# Side chains at the interface of a minibinder and NrdH-redoxin

A methionine on a surface loop of NrdH-redoxin, a small redox protein, marked one side of the binding site. Beside that loop lay a largely hydrophobic strand, and beyond it a helix bearing both nonpolar and acidic side chains. The binder was a helical miniprotein of 94 residues.

Target sequence: MSVTIYTTPTCQYCKMAKQYFQENNIDYTEYDVSENEEKRSEMVEKSGQMGVPVIDVEGQLIVGFDKSVVAEALESSEQTGEAEKQAEEQSASGESKAA

Starting binder sequence: DLVERVYEIGYKFYGKYAMFAEAYEKQKRETLESMAKLSELEVLKMLEKKVKIMLRQIRVAIKKEDTPELRRLFNQALRAYREIRRRIRELENQ

All structures and binding outcomes here were estimated by computation, and none was measured. At the start, the binder's first helix touched target Val63, its second faced target Gln49, Met50 and Gly51, and its third ran from target Glu45 across the strand to Glu72. Each round mutated the incumbent, the best design so far, and compared the variant with it.

Round 1. Glu30Asp/Lys49Tyr scored far below the starting design and was dropped. Glu30, in the binder's second helix, had rested against target Met50, while Lys49, in the third, had packed against target Glu45 and hydrogen-bonded to its backbone. The variant could not be placed reliably on the target, and either the shorter acid or the loss of the flexible amine may have been responsible.

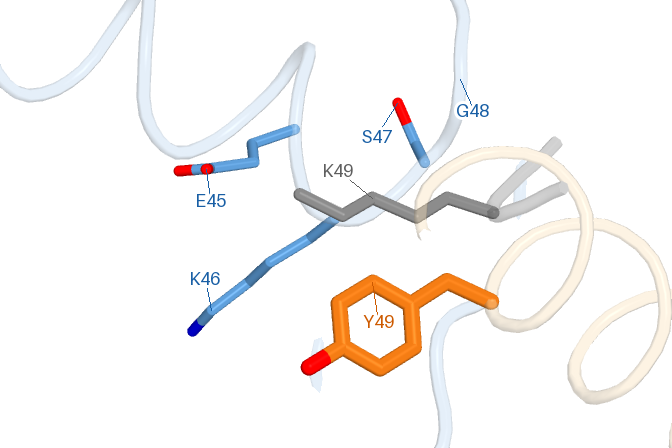
Lys49Tyr is shown near target Glu45, Lys46, Ser47 and Gly48, with the old side chain gray, the new one orange and target residues blue. The close-ups each come from a single predicted structure, whose polar contacts are dashed; the description keeps to bonds found in a majority of the models.

Round 2. Lys63Arg left predicted binding about the same, so lysine stayed. At this third-helix position, both side chains formed a salt bridge with target Glu72, suggesting that either form of positive charge served equally well.

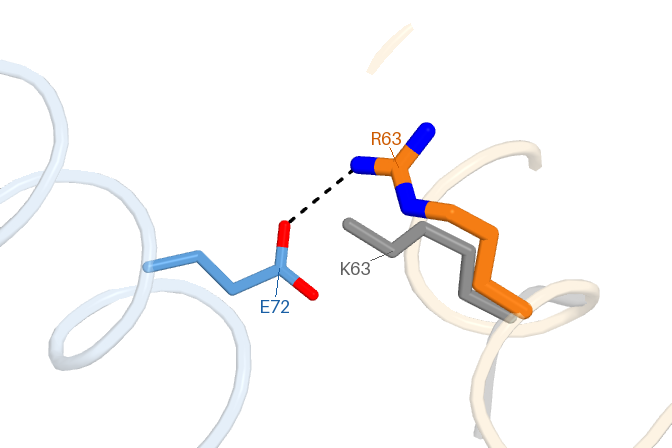
Lys63Arg is shown beside target Glu72.

Round 3. Ile53Met was computed to be unfavorable and was set aside. From the binder's third helix, isoleucine had nestled against target Ser47 and Leu61. No dependable binding arrangement emerged with methionine, whose longer, more flexible chain may have fitted there less well than a compact, branched one.

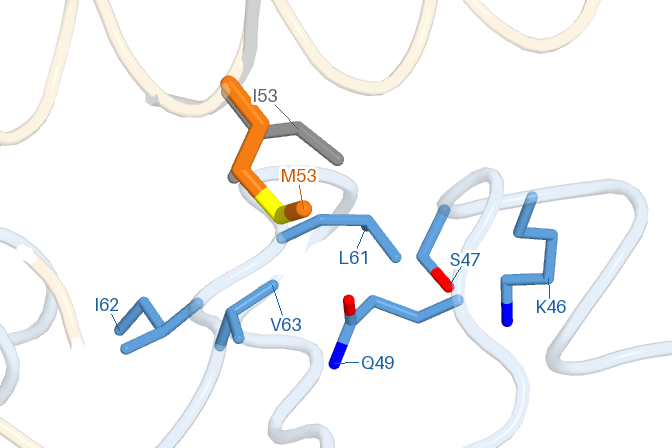
Ile53Met is overlaid on the earlier design's pose, among target Ser47, Leu61, Ile62 and Val63.

Round 4. Gln27Leu/Arg56His scored about level with the incumbent, which remained. In the second helix, binder residue 27 gave up hydrogen bonds to target Gln49 and the Met50 backbone and instead lay against target Arg40. In the third, residue 56 switched its hydrogen bond from the target's Leu61 backbone to Gln60. The binder also shifted, making backbone hydrogen bonds with target Phe65 and Val52 that may have offset the losses.

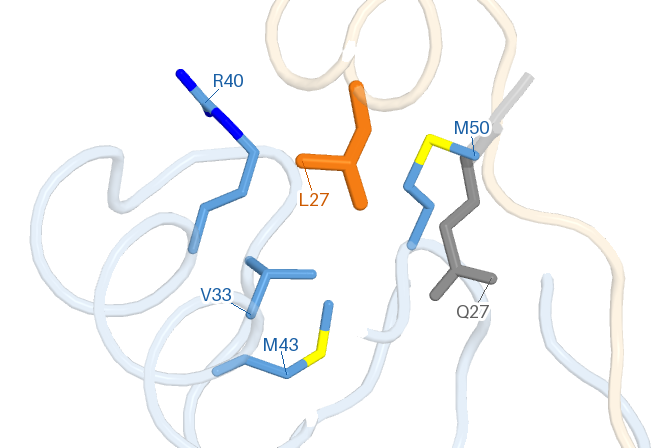
Gln27Leu is shown near target Val33, Arg40, Met43 and Met50, with the old binder overlaid on the new pose.

Round 5. Arg56Tyr was predicted to improve binding and became the incumbent. Arginine had hydrogen-bonded to the backbone of target Leu61, whereas tyrosine lay against target Gln60 and Ala73 and bonded to the Ala73 backbone. Its broad ring plausibly bridged the target's strand and helix, outweighing the loss of binder Met19's contact with target Phe65 and binder Lys50's bond to target Gln49.

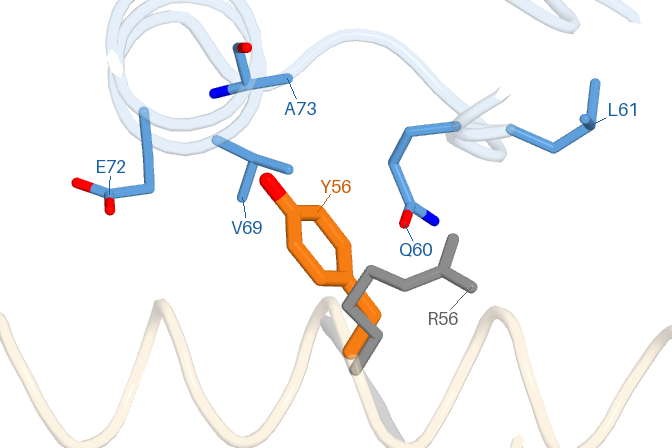
Arg56Tyr is shown with target Gln60, Leu61, Val69, Glu72 and Ala73.

Round 6. Gln27Arg made little computed difference and was not kept. Arginine still lay against target Met50 and Gly51 but lacked glutamine's hydrogen bonds to that loop. Those bonds therefore seemed dispensable, although a new contact between binder Ile53 and target Val63 may have compensated.

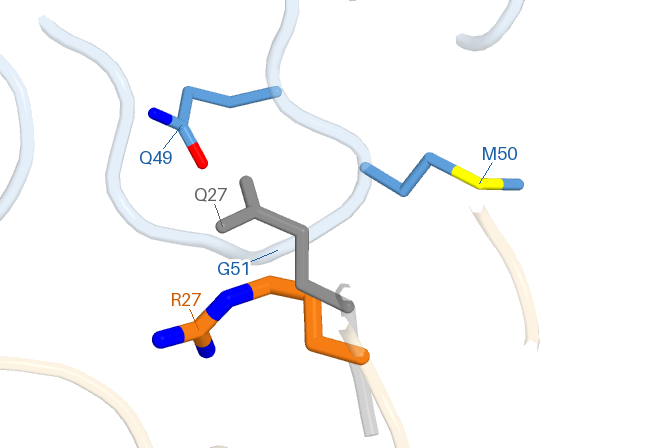
Gln27Arg is shown beside target Gln49, Met50 and Gly51.

Round 7. Gln57Phe was predicted to impair binding severely and was rejected. This third-helix glutamine had packed against target Ile62 and hydrogen-bonded to the backbone of target Val63. The variant gave no trustworthy complex to inspect, but a phenyl ring is bulkier than an amide and cannot satisfy a strand's backbone polar groups.

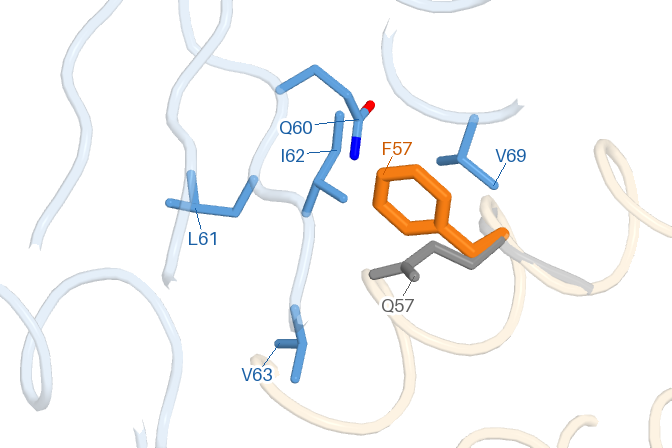
Gln57Phe is overlaid on the earlier design's pose, near target Leu61, Ile62, Val63 and Val69.

Round 8. Phe20Met scored above the incumbent and replaced it. From the loop after the binder's first helix, phenylalanine had touched target Tyr13, Val63 and Gly64, of which methionine retained only Val63. Binder Glu30 also lost a salt bridge to target Arg40. The contacts did not explain the gain, though removing a bulky ring may have eased the loop's fit.

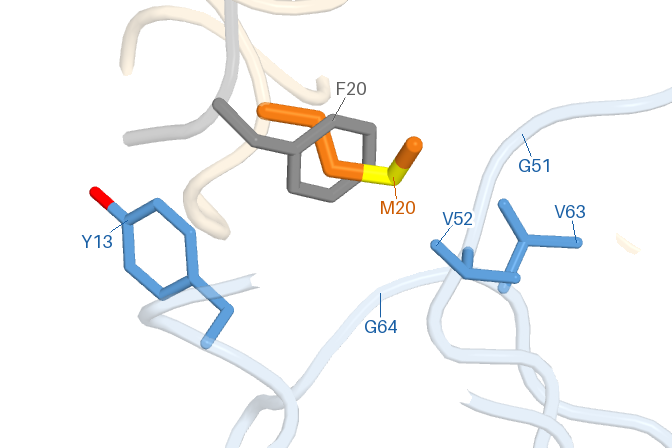
Phe20Met is shown near target Tyr13, Val63 and Gly64, with the old binder overlaid on the new pose.

Round 9. With Met20Pro, predicted binding hardly moved, and methionine was retained. Proline leaned on target Tyr13 where methionine had touched target Val63. That such different residues fared alike suggested that shedding phenylalanine had mattered more than any particular methionine contact.

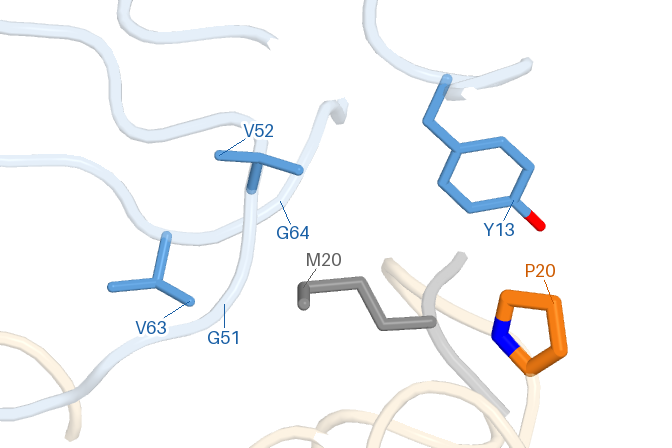
Met20Pro is shown with target Tyr13, Val52, Val63 and Gly64.

Round 10. Ala18Asp scored below the incumbent and was discarded. At the end of the binder's first helix, alanine had only grazed target Tyr13, Phe65 and Asp66. Aspartate pressed against Tyr13, but a carboxylate is costly to strip of water, and the target's nearby Asp66 may have repelled it.

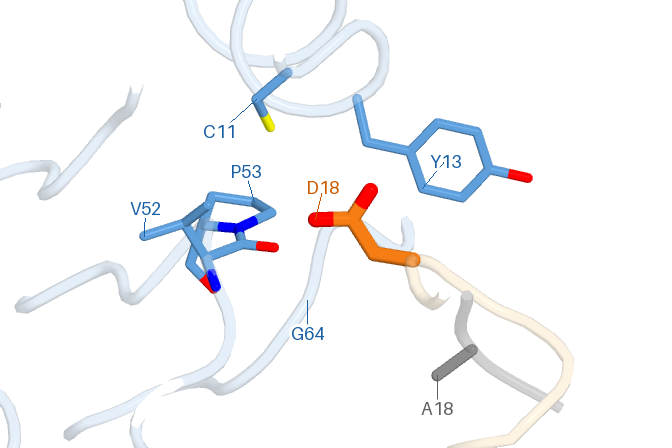
Ala18Asp is shown near target Cys11, Tyr13, Pro53 and Gly64, with the old binder overlaid on the new pose.

Round 11. Tyr14Arg was computed to be roughly neutral, leaving the incumbent in place. The first-helix tyrosine had packed against target Val63, and arginine hydrogen-bonded to that residue's backbone instead. Binder Lys50 and Tyr56 also gained hydrogen bonds, to target Gln49 and Ala73 respectively, yet these brought no evident net benefit.

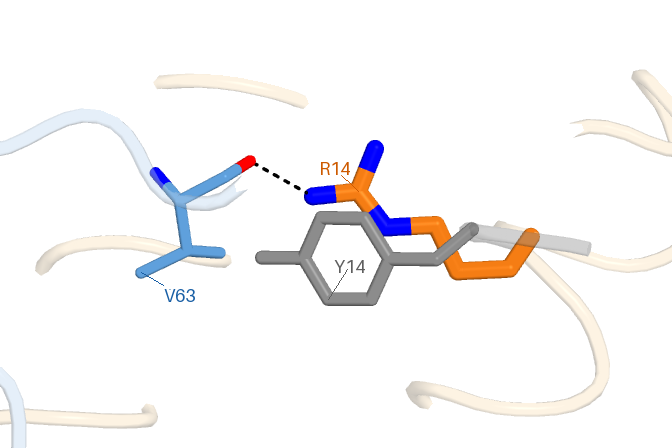
Tyr14Arg is shown beside target Val63.

Round 12. Met19Gly/Gln27Lys was computed to be strongly unfavorable and went no further. Met19, in the binder's loop, had covered target Tyr13 and Gly64, while binder Gln27 had hydrogen-bonded to target Gln49. The variant's placement was uncertain. Glycine removes packing surface and loosens a loop, and position 27 had tolerated arginine, so suspicion fell on Met19Gly, but neither mutation was tested alone.

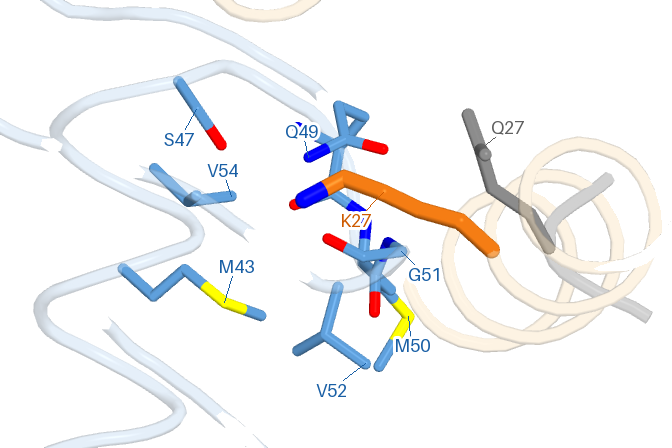
Gln27Lys is overlaid on the earlier design's pose, near target Gln49, Met50, Gly51 and Val52.

Round 13. Thr31Glu was computed to be favorable and was carried forward. From the second helix, threonine had scarcely reached target Gln49 and Met50. Glutamate lay against both and hydrogen-bonded to the Met50 backbone, probably because its longer chain could deliver an acceptor to the loop's amide. Binder Lys50 also gained contact with target Gly48.

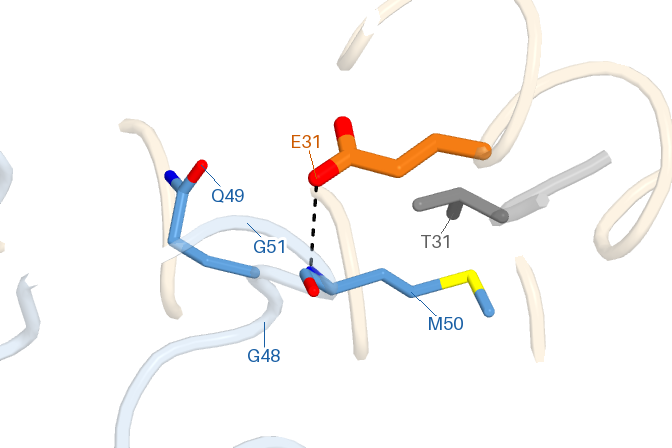
Thr31Glu is shown with target Gly48, Gln49, Met50 and Gly51.

Round 14. Glu31Asp was predicted to impair binding, so glutamate stayed. Aspartate preserved the charge and the backbone hydrogen bond but no longer packed against target Met50. Binder Lys49 and Lys50 also lost packing against target Glu45 and Gln49, respectively. Since the two acids differ by one methylene, reach and packing appeared to matter beyond charge alone.

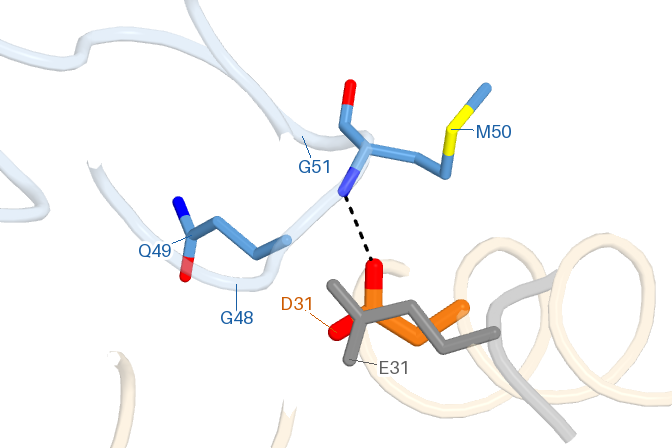
Glu31Asp is shown with target Gly48, Gln49, Met50 and Gly51.

Round 15. Tyr56Met scored below the incumbent and was not adopted. Methionine maintained contact with target Gln60 and added target Val69, so the contacts alone did not account for the decline. A rigid, flat ring with a polar tip may have suited this partly polar surface better than a flexible chain.

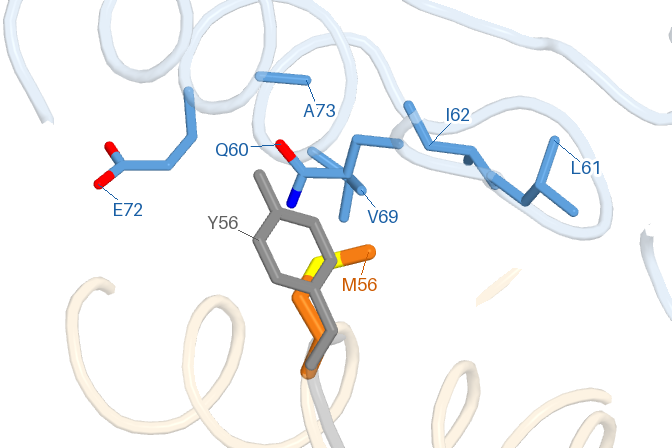
Tyr56Met is shown among target Gln60, Ile62, Val69 and Ala73.

Round 16. Ser34Tyr/Ala61His was predicted to improve binding, and both mutations entered the incumbent. In the second helix, serine had touched only target Met50, while tyrosine reached target Val44 as well. In the third, alanine had lacked a consistent partner, while histidine packed against target Asp66 and hydrogen-bonded to it. Either wider hydrophobic coverage or a donor facing the acid could have helped, and their contributions were not separated.

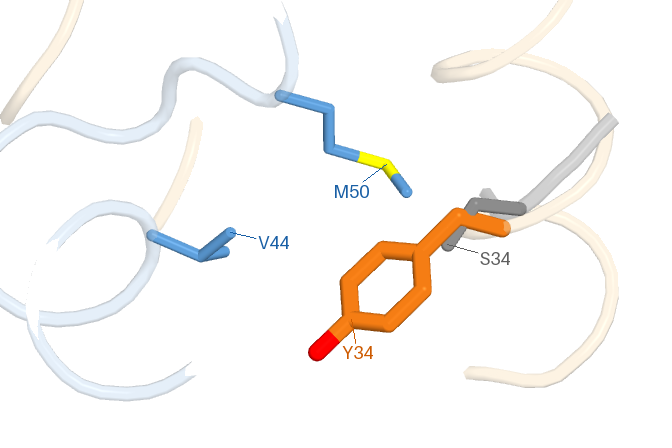
Ser34Tyr is shown beside target Val44 and Met50.

Round 17. Glu31Val/Lys50Thr scored far below the incumbent and was dropped. Valine touched target Gln49 and Met50 but could not make glutamate's bond to the Met50 backbone. In the third helix, threonine bonded to the backbone of target Ser47, giving up lysine's bonds to target Gly48 and Gln49. A weakened polar network around the loop was a plausible cause, though neither mutation could be singled out.

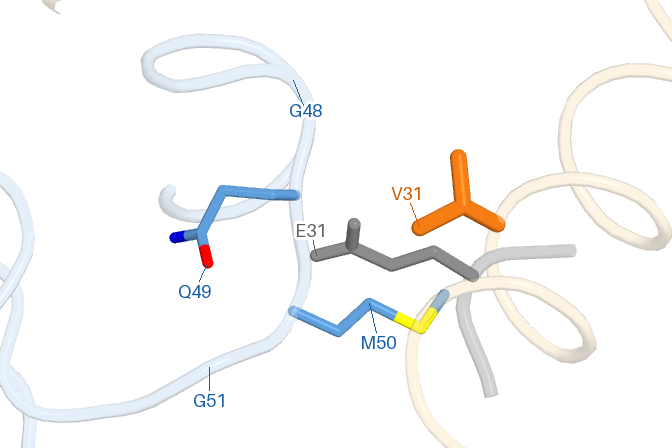
Glu31Val is shown with target Gly48, Gln49, Met50 and Gly51.

Round 18. Lys63Tyr had little predicted effect, and lysine remained. The salt bridge to target Glu72 disappeared, and tyrosine found no lasting contact in its place. The ion pair apparently contributed little, as is common when water competes for both charges.

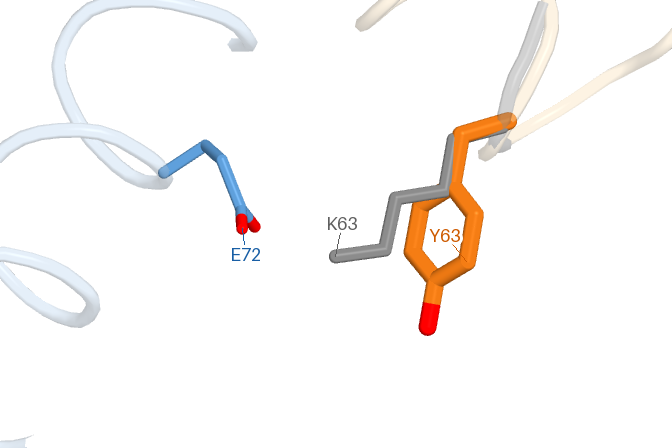
Lys63Tyr is shown beside target Glu72.

Round 19. Ile53Leu scored on a par with the incumbent and did not displace it. Both isomers sat against target Ser47, Leu61 and Val63, and binder Lys64 gained a salt bridge to target Glu72. Taken with the methionine variant, this suggested a preference for a branched aliphatic side chain, wherever the branch fell.

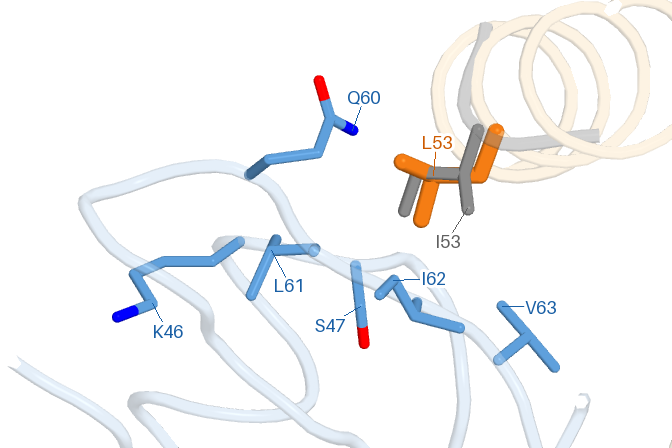
Ile53Leu is shown among target Ser47, Leu61, Ile62 and Val63.

The best design overall was the incumbent from round 16, which carried Phe20Met/Thr31Glu/Ser34Tyr/Arg56Tyr/Ala61His. It scored far above the start, and its interface was predicted with confidence.

Final binder sequence: DLVERVYEIGYKFYGKYAMMAEAYEKQKREELEYMAKLSELEVLKMLEKKVKIMLYQIRVHIKKEDTPELRRLFNQALRAYREIRRRIRELENQ

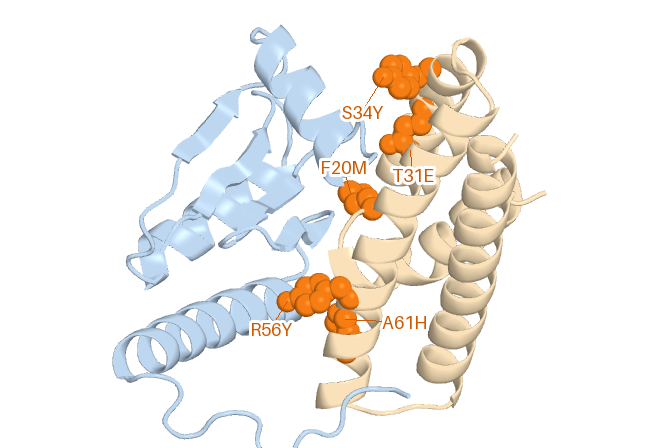
The final complex is shown with the target pale blue, the binder pale orange and the side chains that differ from the start as orange spheres.

Along the target's strand, the predictions favored a binder with isoleucine or leucine at position 53, tyrosine at 56, and glutamine at 57 bonding to the target's Val63 backbone. At the target's Met50 loop, they favored glutamate at binder position 31, long enough both to pack and to hydrogen-bond. Binder Tyr34 and His61 were favored as a pair, extending the interface to target Val44 and Asp66, and methionine or proline was preferred to phenylalanine at binder position 20. Binder positions 14, 27 and 63 each tolerated substitution.

The predictions disfavored aspartate at binder positions 18 and 31, methionine at 53 and 56, and especially phenylalanine at 57. They also argued for preserving binder Met19, Lys49 and Lys50, though less firmly, because each was replaced only alongside another mutation.